The target is an NAD-dependent DNA ligase from Bacillales, possibly a single domain of it.

Target sequence: MINKDNSEIIFFSDPVENLTHPFYKKQIVFTGALSTMTRSEASKQVKAYGGYLQGAVTQHTDFVVLGNKRRGISAKQHKAEQLIREGQDIQILIEDDFLWLISIPKKDDK

Starting binder: QRVALDVSPFSDEELVEYLAEAFGLSADETEELRRAAIRFGRRYDSDMLASAVYHVLQGDAERRRRGVERLRRRQ

This is the structural model for those sequences.
């Protein structure tokens, strides 16, 4: 059941104001090499938006990012899929999803 | 200009169509918004869907302004 408080009220504005990035205070795990950037570059992006990097998938993981250069299904992806089947709120993202998310504007800078 | 939209009465598809009309999104832009809503779910935080709309508009301040005005009138 979705909570009807602030998470159900969305503000739209012109100019753009006070947006929280989807990675803010979220726990992200990478698996498989990215085709568009190094792991270090991807890590900087996550940190710039206030996200946290994890080396292993746990019940507290929010996002698992699958690099385009991955071979098959990694142990991290298998664990995430298991936890999702168990009801954990984990989202698996392909590399294109990650790229889209790091391109979202935070607010008007000027 | 700012508007508060209660999205609890909308299904995901209804919300995408509602916002697409309000902000004057093209068919391609609407599909991009729909994919964002489906992939990320609107319950992660209240800013996700607004951020997606602004991203799809690619900085078109005119459509953003008009869209915000239309949402206010619909309230």
């Amino acid at each position: 059941m979705i909570n009807k408080d602030n998470s159900e009220i969305i503000f739209f504005s012109d100019p753009v104001e006070n947006l929280t990035h989807p990675f803010y205070k979220k726990q992200i795990v990478f698996t498989g090499a990215l085709s568009t950037m190094t792991r270090s570059e991807a890590s900087k992006q996550v940190k710039a938006y206030g996200g946290y990097l994890q080396g292993a998938v746990t019940q507290h993981t929010d996002f698992v990012v699958l690099g385009n250069k991955r071979r098959g299904i990694s142990a991290k992806q298998h664990k995430a899929e298991q936890l999702i089947r168990e009801g954990q709120d984990i989202q698996i993202l392909i590399e294109d999803d990650f790229l889209w998310l790091i391109s979202i504007p935070k607010k008007d800078d000027k | 200009q700012r508007v508060a939209l209660d999205v609890s009465p909308f299904s995901d598809e209804e919300l995408v169509e509602y916002l697409a009309e309000a902000f004057g999104l093209s068919a391609d832009e609407t599909e991009e918004l729909r994919r964002a809503a489906i992939r990320f779910g609107r319950r992660y935080d209240s800013d996700m869907l607004a951020s997606a709309v602004y991203h799809v508009l690619q900085g078109d301040a005119e459509r953003r302004r008009r869209g915000v005005e239309r949402l206010r009138r619909r309230q």

The structures and binding effects described here, however plausible, are computed rather than measured.

What E32->L, D47->G, R64->H and L71->M do to predicted binding is weaken it, so the starting binder remains the running best. The variant cannot be placed reliably on the target. In the starting binder, E32 hydrogen-bonds to target W100, D47 to target T20, and R64 forms salt bridges with target D14 and D108, while L71 rests against target F12. Losing those polar side chains could explain the decline, but no replacement is tested alone.

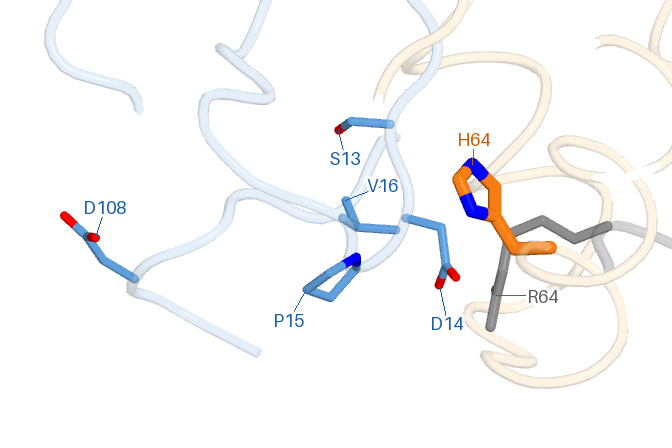
Close-up of R64->H with target S13, D14, V16 and D108, showing the old side chain in gray, the new one in orange and target residues in blue. The close-ups each come from a single predicted structure, whose polar contacts are dashed; only those that persist from model to model count as bonds in the text.

In the A50->D, S51->Y and V68->I variant, the binder's predicted hold on the target is stronger, and this becomes the running best. On the binder's third helix, A50 meets only target F12, whereas aspartate also reaches L19 and hydrogen-bonds to the backbone and side chain of S13. Next door, a serine that hardly reaches the target gives way to a tyrosine that lies against target H21, P22, W100 and L101 and bonds to the L101 backbone. Binder I68 keeps target F12 and trades S13 for D14. The new hydrogen bonds and aromatic packing may both help.

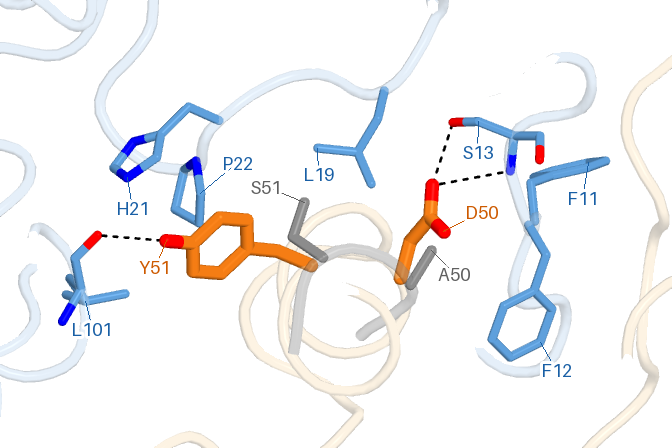
Close-up of S51->Y and A50->D with target F12, S13, L19, H21, P22 and L101.

Y44->V, L49->M, H55->R and Q58->G together make the binder bind better in the prediction, and all are carried forward. The contacts change too little to say why. Binder R55 keeps the histidine's hydrogen bonds to target S103 and the W100 backbone, and touches P105 instead of I104. Binder M49 meets target I10 as the leucine does, and loop residues V44 and G58 only graze the target. Binder R42 gains a salt bridge with target E8.

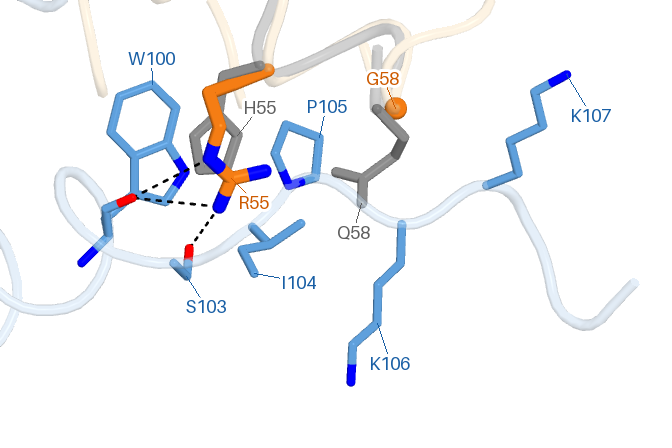
Close-up of H55->R and Q58->G with target W100, S103, I104, P105 and K107.

For V7->L, L19->W and L71->M, predicted binding is lower, and the running best stands. Binder L7 keeps the backbone pairing with target E8 and the contact with I10. Binder W19 and M71 both still reach target F12, and W19 adds I10. The contacts do not account for the loss, though tryptophan may be too bulky for the cluster around F12.

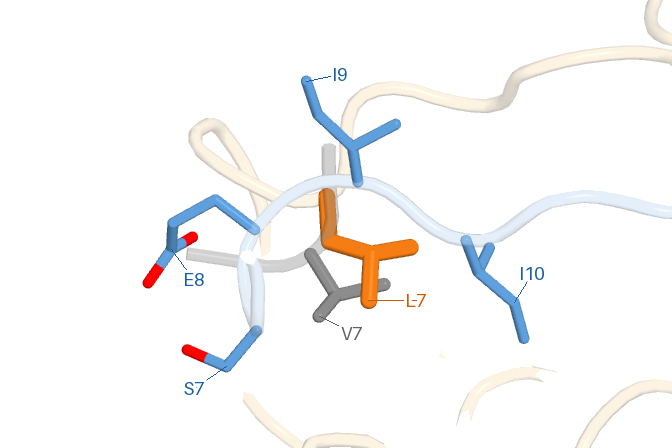
Close-up of V7->L with target S7, E8, I9 and I10.

What D50->A does to predicted binding is weaken it sharply, so the aspartate stays. Alanine still touches target F12 but loses L19 and the hydrogen bonds to S13. Binder R64 also lets go of target S13 and pairs with D14 instead. This lone reversal shows that D50 matters in the running best, probably because its carboxylate accepts hydrogen bonds that a methyl group cannot.

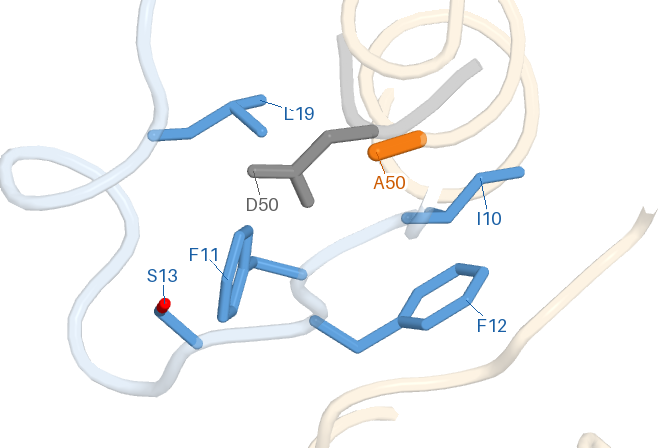
Close-up of D50->A with target F11, F12, S13 and L19.

In the L5->R, D6->H and R72->N variant, the modelled hold is much weaker, and it is dropped. Binder L5 sits in a strand that pairs with the backbone of target I10, its side chain against I10 and F12. Neither R5 nor H6 keeps a stable contact, and binder V7 loses its pairing with target E8. Binder N72 gives up the salt bridge to target D14. A charge facing hydrophobic residues plausibly unseats the strand.

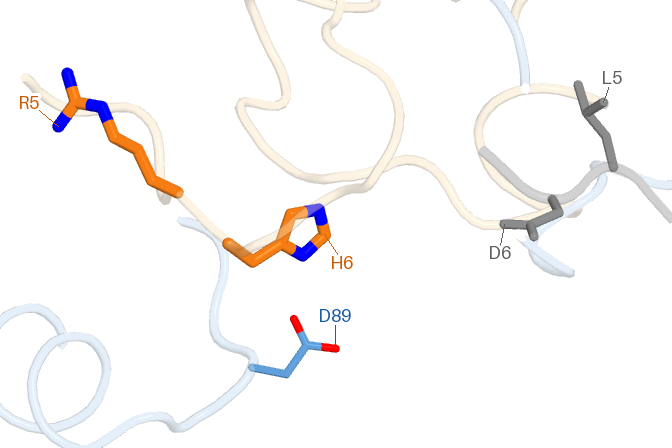
Close-up of L5->R and D6->H with target D89, the old binder laid onto the new pose.

M49->V, Y51->T, R55->I and R64->F make the binder bind far worse in the model, and none is kept. Binder T51 retains target P22 and bonds to the T20 backbone, but no longer reaches H21, W100 or L101. Binder I55 and F64 keep nonpolar contacts but cannot supply the arginines' hydrogen bonds, to target W100 and S103 from position 55 and to S13 from position 64. Binder V49 adds target F12. The lost ring and polar bonds are likely costs, though their shares are unknown.

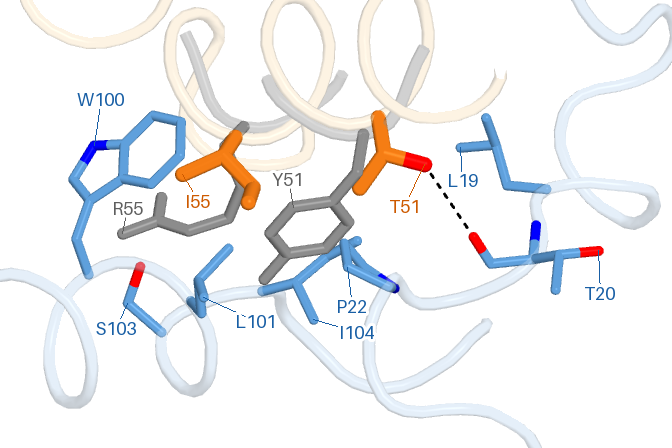
Close-up of Y51->T and R55->I with target T20, P22, W100, L101, S103 and I104.

For M48->K, computed binding is lower, so methionine stays. Binder M48, on the third helix, lies against target P22, F63 and L101. Lysine keeps P22 and F63 and hydrogen-bonds to Q91, but loses L101, and the salt bridge from binder R42 to target E8 also goes. The new bond apparently does not repay putting a charge in a hydrophobic patch.

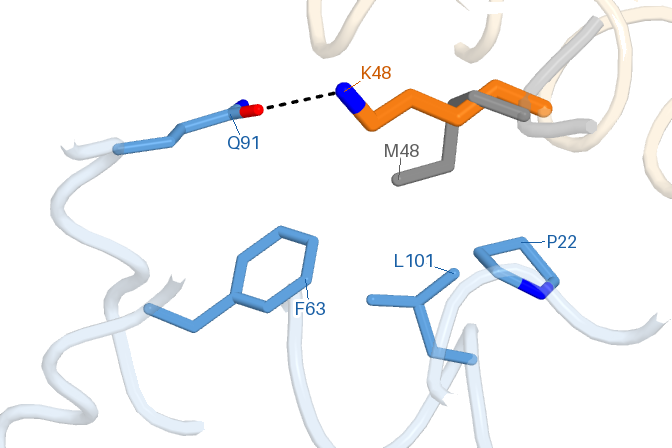
Close-up of M48->K with target P22, F63, Q91 and L101.

What L5->H, F40->Y and R72->Q do to predicted binding is weaken it greatly, and the running best is unchanged. Binder F40, on the second helix, nestles among target Q91, L93, D97, W100 and L101, while Y40 holds none of them steadily. Its hydroxyl may not fit there. Binder H5 keeps the backbone pairing but loses side-chain contact with target I10 and F12, and Q72 loses the salt bridge to target D14, so the blame cannot be narrowed.

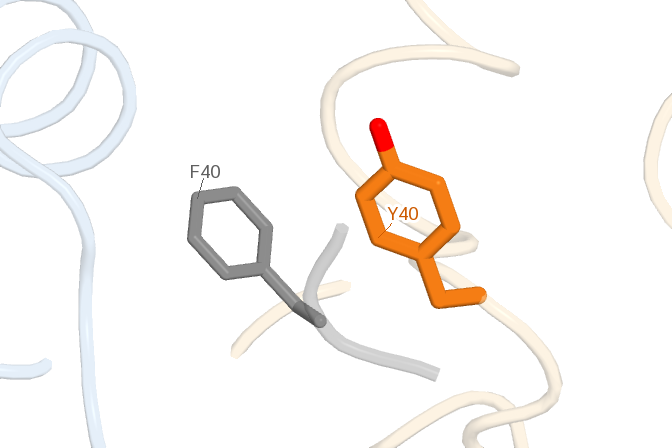
Close-up of F40->Y, the old binder laid onto the new pose, with no target residue drawn.

In the D6->E, D47->T and G59->A variant, the expected hold is weaker, and it is set aside. At the start of the binder's third helix, threonine touches target P22 where aspartate touches T20. Binder E6 skims target E8 and I9 as before, A59 loses a faint contact with target P105 and K107, and R42 loses its salt bridge to target E8. These small shifts offer no clear cause.

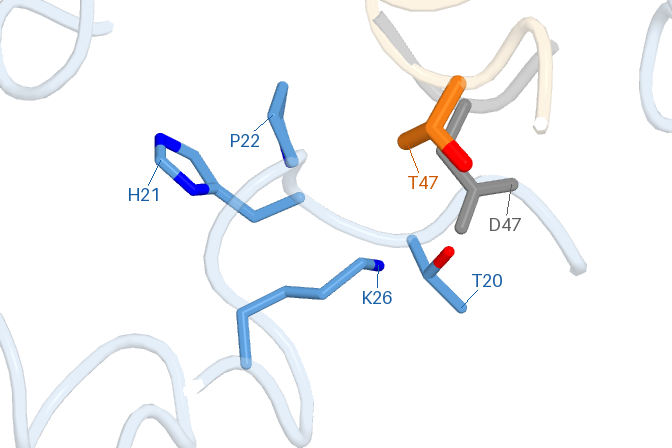
Close-up of D47->T with target T20, H21, P22 and K26.

D6->P, V7->I, V44->D and R64->Y make the binder bind worse by prediction, and they are not retained. Binder D44 brings a negative charge near target D89, which probably repels it. Binder Y64 keeps target V16 and the bond to the S13 backbone and adds F12, but loses the bond to the S13 side chain. Binder I7 adds target I9, while P6 only brushes target E8 and may suit the strand poorly.

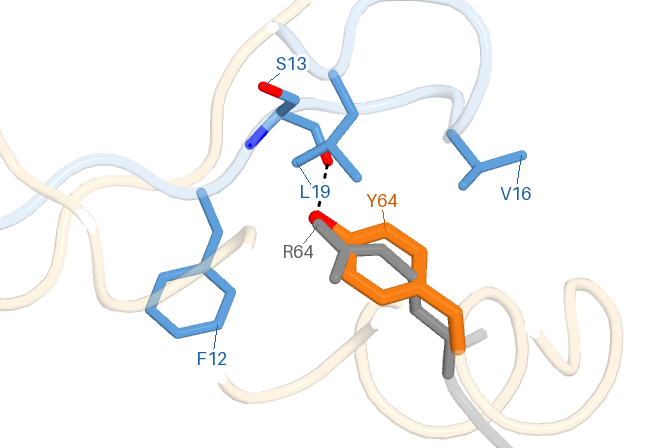
Close-up of R64->Y with target F12, S13, V16 and L19.

For L19->A, R42->H and R64->Q, modelled binding is far lower, so the running best stands. Alanine at binder position 19, on the first helix, no longer reaches target F12, and H42 loses the salt bridge to target E8. Binder Q64 still bonds to the backbone of target S13 but not its side chain, and shifts from V16 to P15. A gap beside F12 is one plausible cause among these.

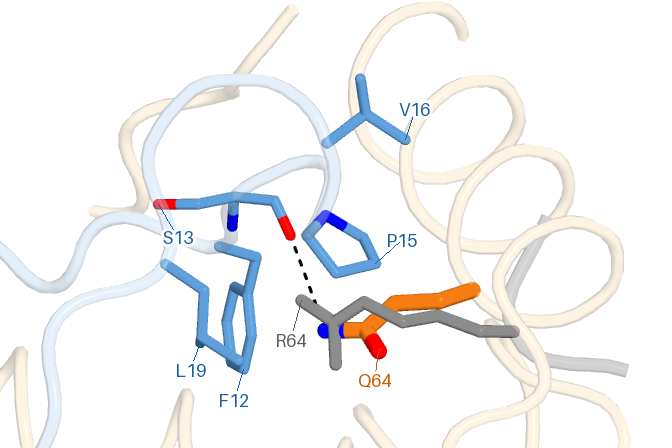
Close-up of R64->Q with target F12, S13, P15, V16 and L19.

What V44->M does to predicted binding is strengthen it, giving a new running best. Valine in this binder loop scarcely reaches target I9. Methionine lies against target I2, and its backbone hydrogen-bonds to that of N3, while binder M49 gains target F12. The long, flexible nonpolar side chain seems to catch the target's N-terminal tail. The gain comes despite losing binder L5's side-chain contact with target I10 and binder R42's salt bridge with target E8, so neither looks essential.

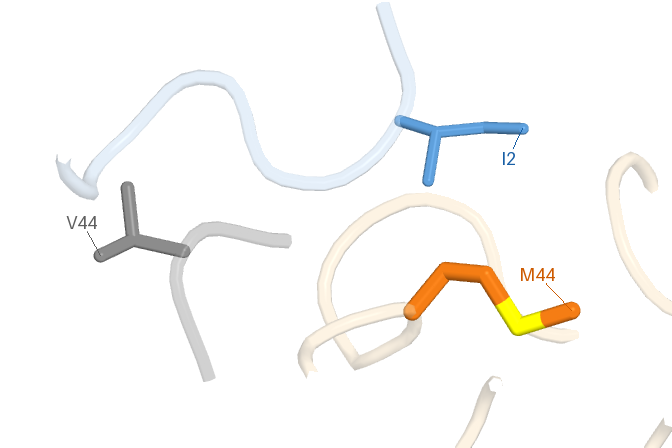
Close-up of V44->M with target I2, the old binder laid onto the new pose.

In the L5->G, D6->T, Y54->W and I68->E variant, the predicted hold is much weaker, and it is discarded. No dependable complex emerges, so only the old contacts are a guide. Binder L5 and I68 both cover target F12, D6 touches target I9, and Y54 lies against target V16, L19 and I104. Glycine removes a side chain from F12, glutamate could put a like charge beside target D14, and tryptophan may crowd its site.

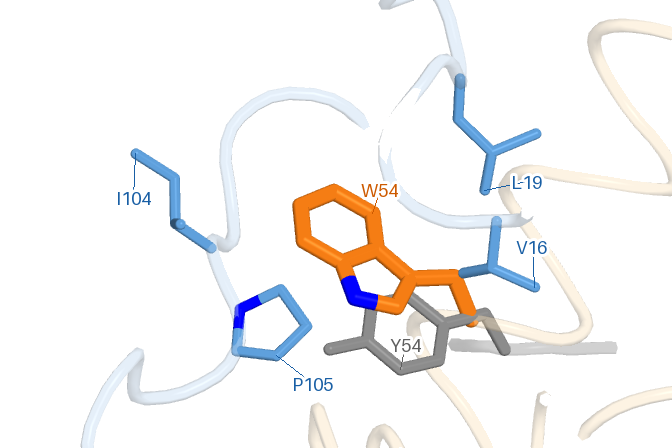
Close-up of Y54->W with target V16, L19, I104 and P105.

D50->S makes the binder bind far worse in the prediction, and aspartate is again retained. Like alanine, serine touches only target F12, losing L19 and the hydrogen bonds to S13. Binder S46 also loses its hold on target F11. Polarity alone is evidently not enough, and the site seems to need the carboxylate's reach or charge.

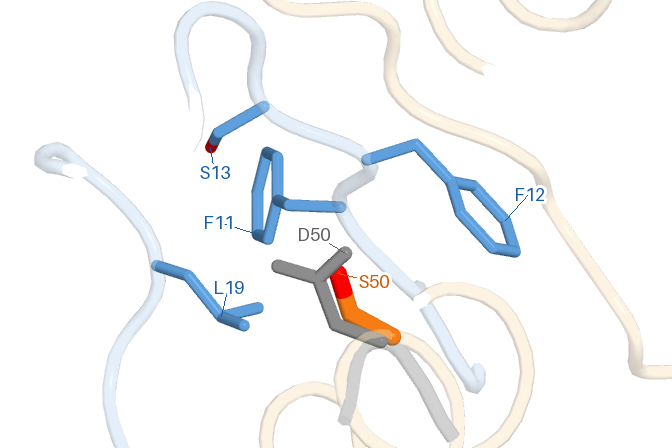
Close-up of D50->S with target F11, F12, S13 and L19.

For L5->M, V53->I and L71->Y, computed binding is lower, and the variant is dropped. Binder M5 preserves the leucine's contacts and I53 meets target F12 more fully than valine, but Y71, on the fourth helix, loses F12. Binder R55 also loses its bond to target S103. The enlarged side chains may fit together less well around F12.

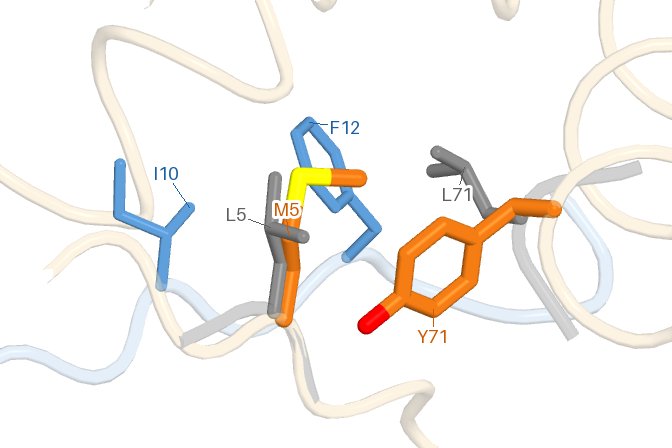
Close-up of L5->M and L71->Y with target I10 and F12.

What A36->V, F40->L, R64->M and L71->Y do to predicted binding is weaken it greatly, leaving the running best in place. Binder V36 still touches target W100. Binder L40 keeps target D97, W100 and L101 and gains a backbone bond to Q91, but loses L93. Binder M64 trades its hydrogen bonds to target S13 and its V16 contact for F12, while Y71 and L19 of the binder both lose F12. Any of these losses could contribute.

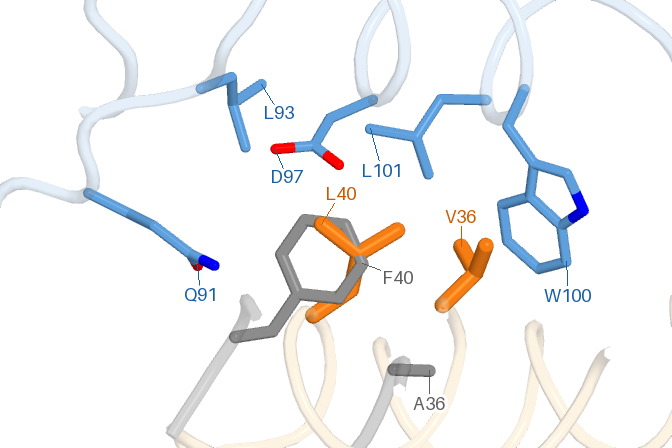
Close-up of F40->L and A36->V with target Q91, L93, D97, W100 and L101.

The best design overall is the V44->M variant, predicted to bind far better than the starting binder. Relative to the start, it carries Y44->M, L49->M, A50->D, S51->Y, H55->R, Q58->G and V68->I.

Final binder: QRVALDVSPFSDEELVEYLAEAFGLSADETEELRRAAIRFGRRMDSDMMDYAVYRVLGGDAERRRRGIERLRRRQ

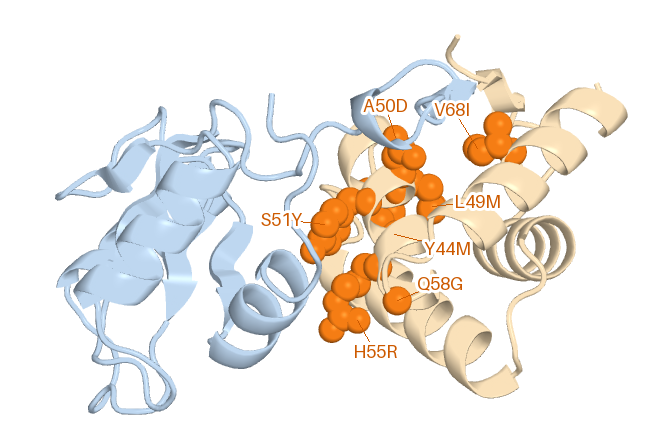
The whole final complex, with the target in pale blue, the binder in pale orange and the side chains that differ from the start as orange spheres.

The predictions favor a binder that pairs its N-terminal segment with the target backbone from E8 to D14 and surrounds target F12 with aliphatic side chains, here L5, L19, M49, I68 and L71. A second hydrophobic area, around target P22, W100 and L101, takes binder F40, M48 and Y51. Single replacements give the clearest preferences: aspartate at binder position 50 to hydrogen-bond with target S13, methionine over lysine at 48, and methionine over valine at 44 to reach target I2. Binder arginines complete the interface, with R55 at target W100 and S103, R64 at S13, R72 at D14, R39 at D97 and R43 at D62, though none is tested alone.

The predictions disfavor alanine or serine at binder position 50 and lysine at 48. With less certainty, since these changes come in groups, they also argue against polar residues or glycine at 5, a much larger or smaller residue at 19, tyrosine at 71, an acid at 44, and replacing F40, Y51 or R64.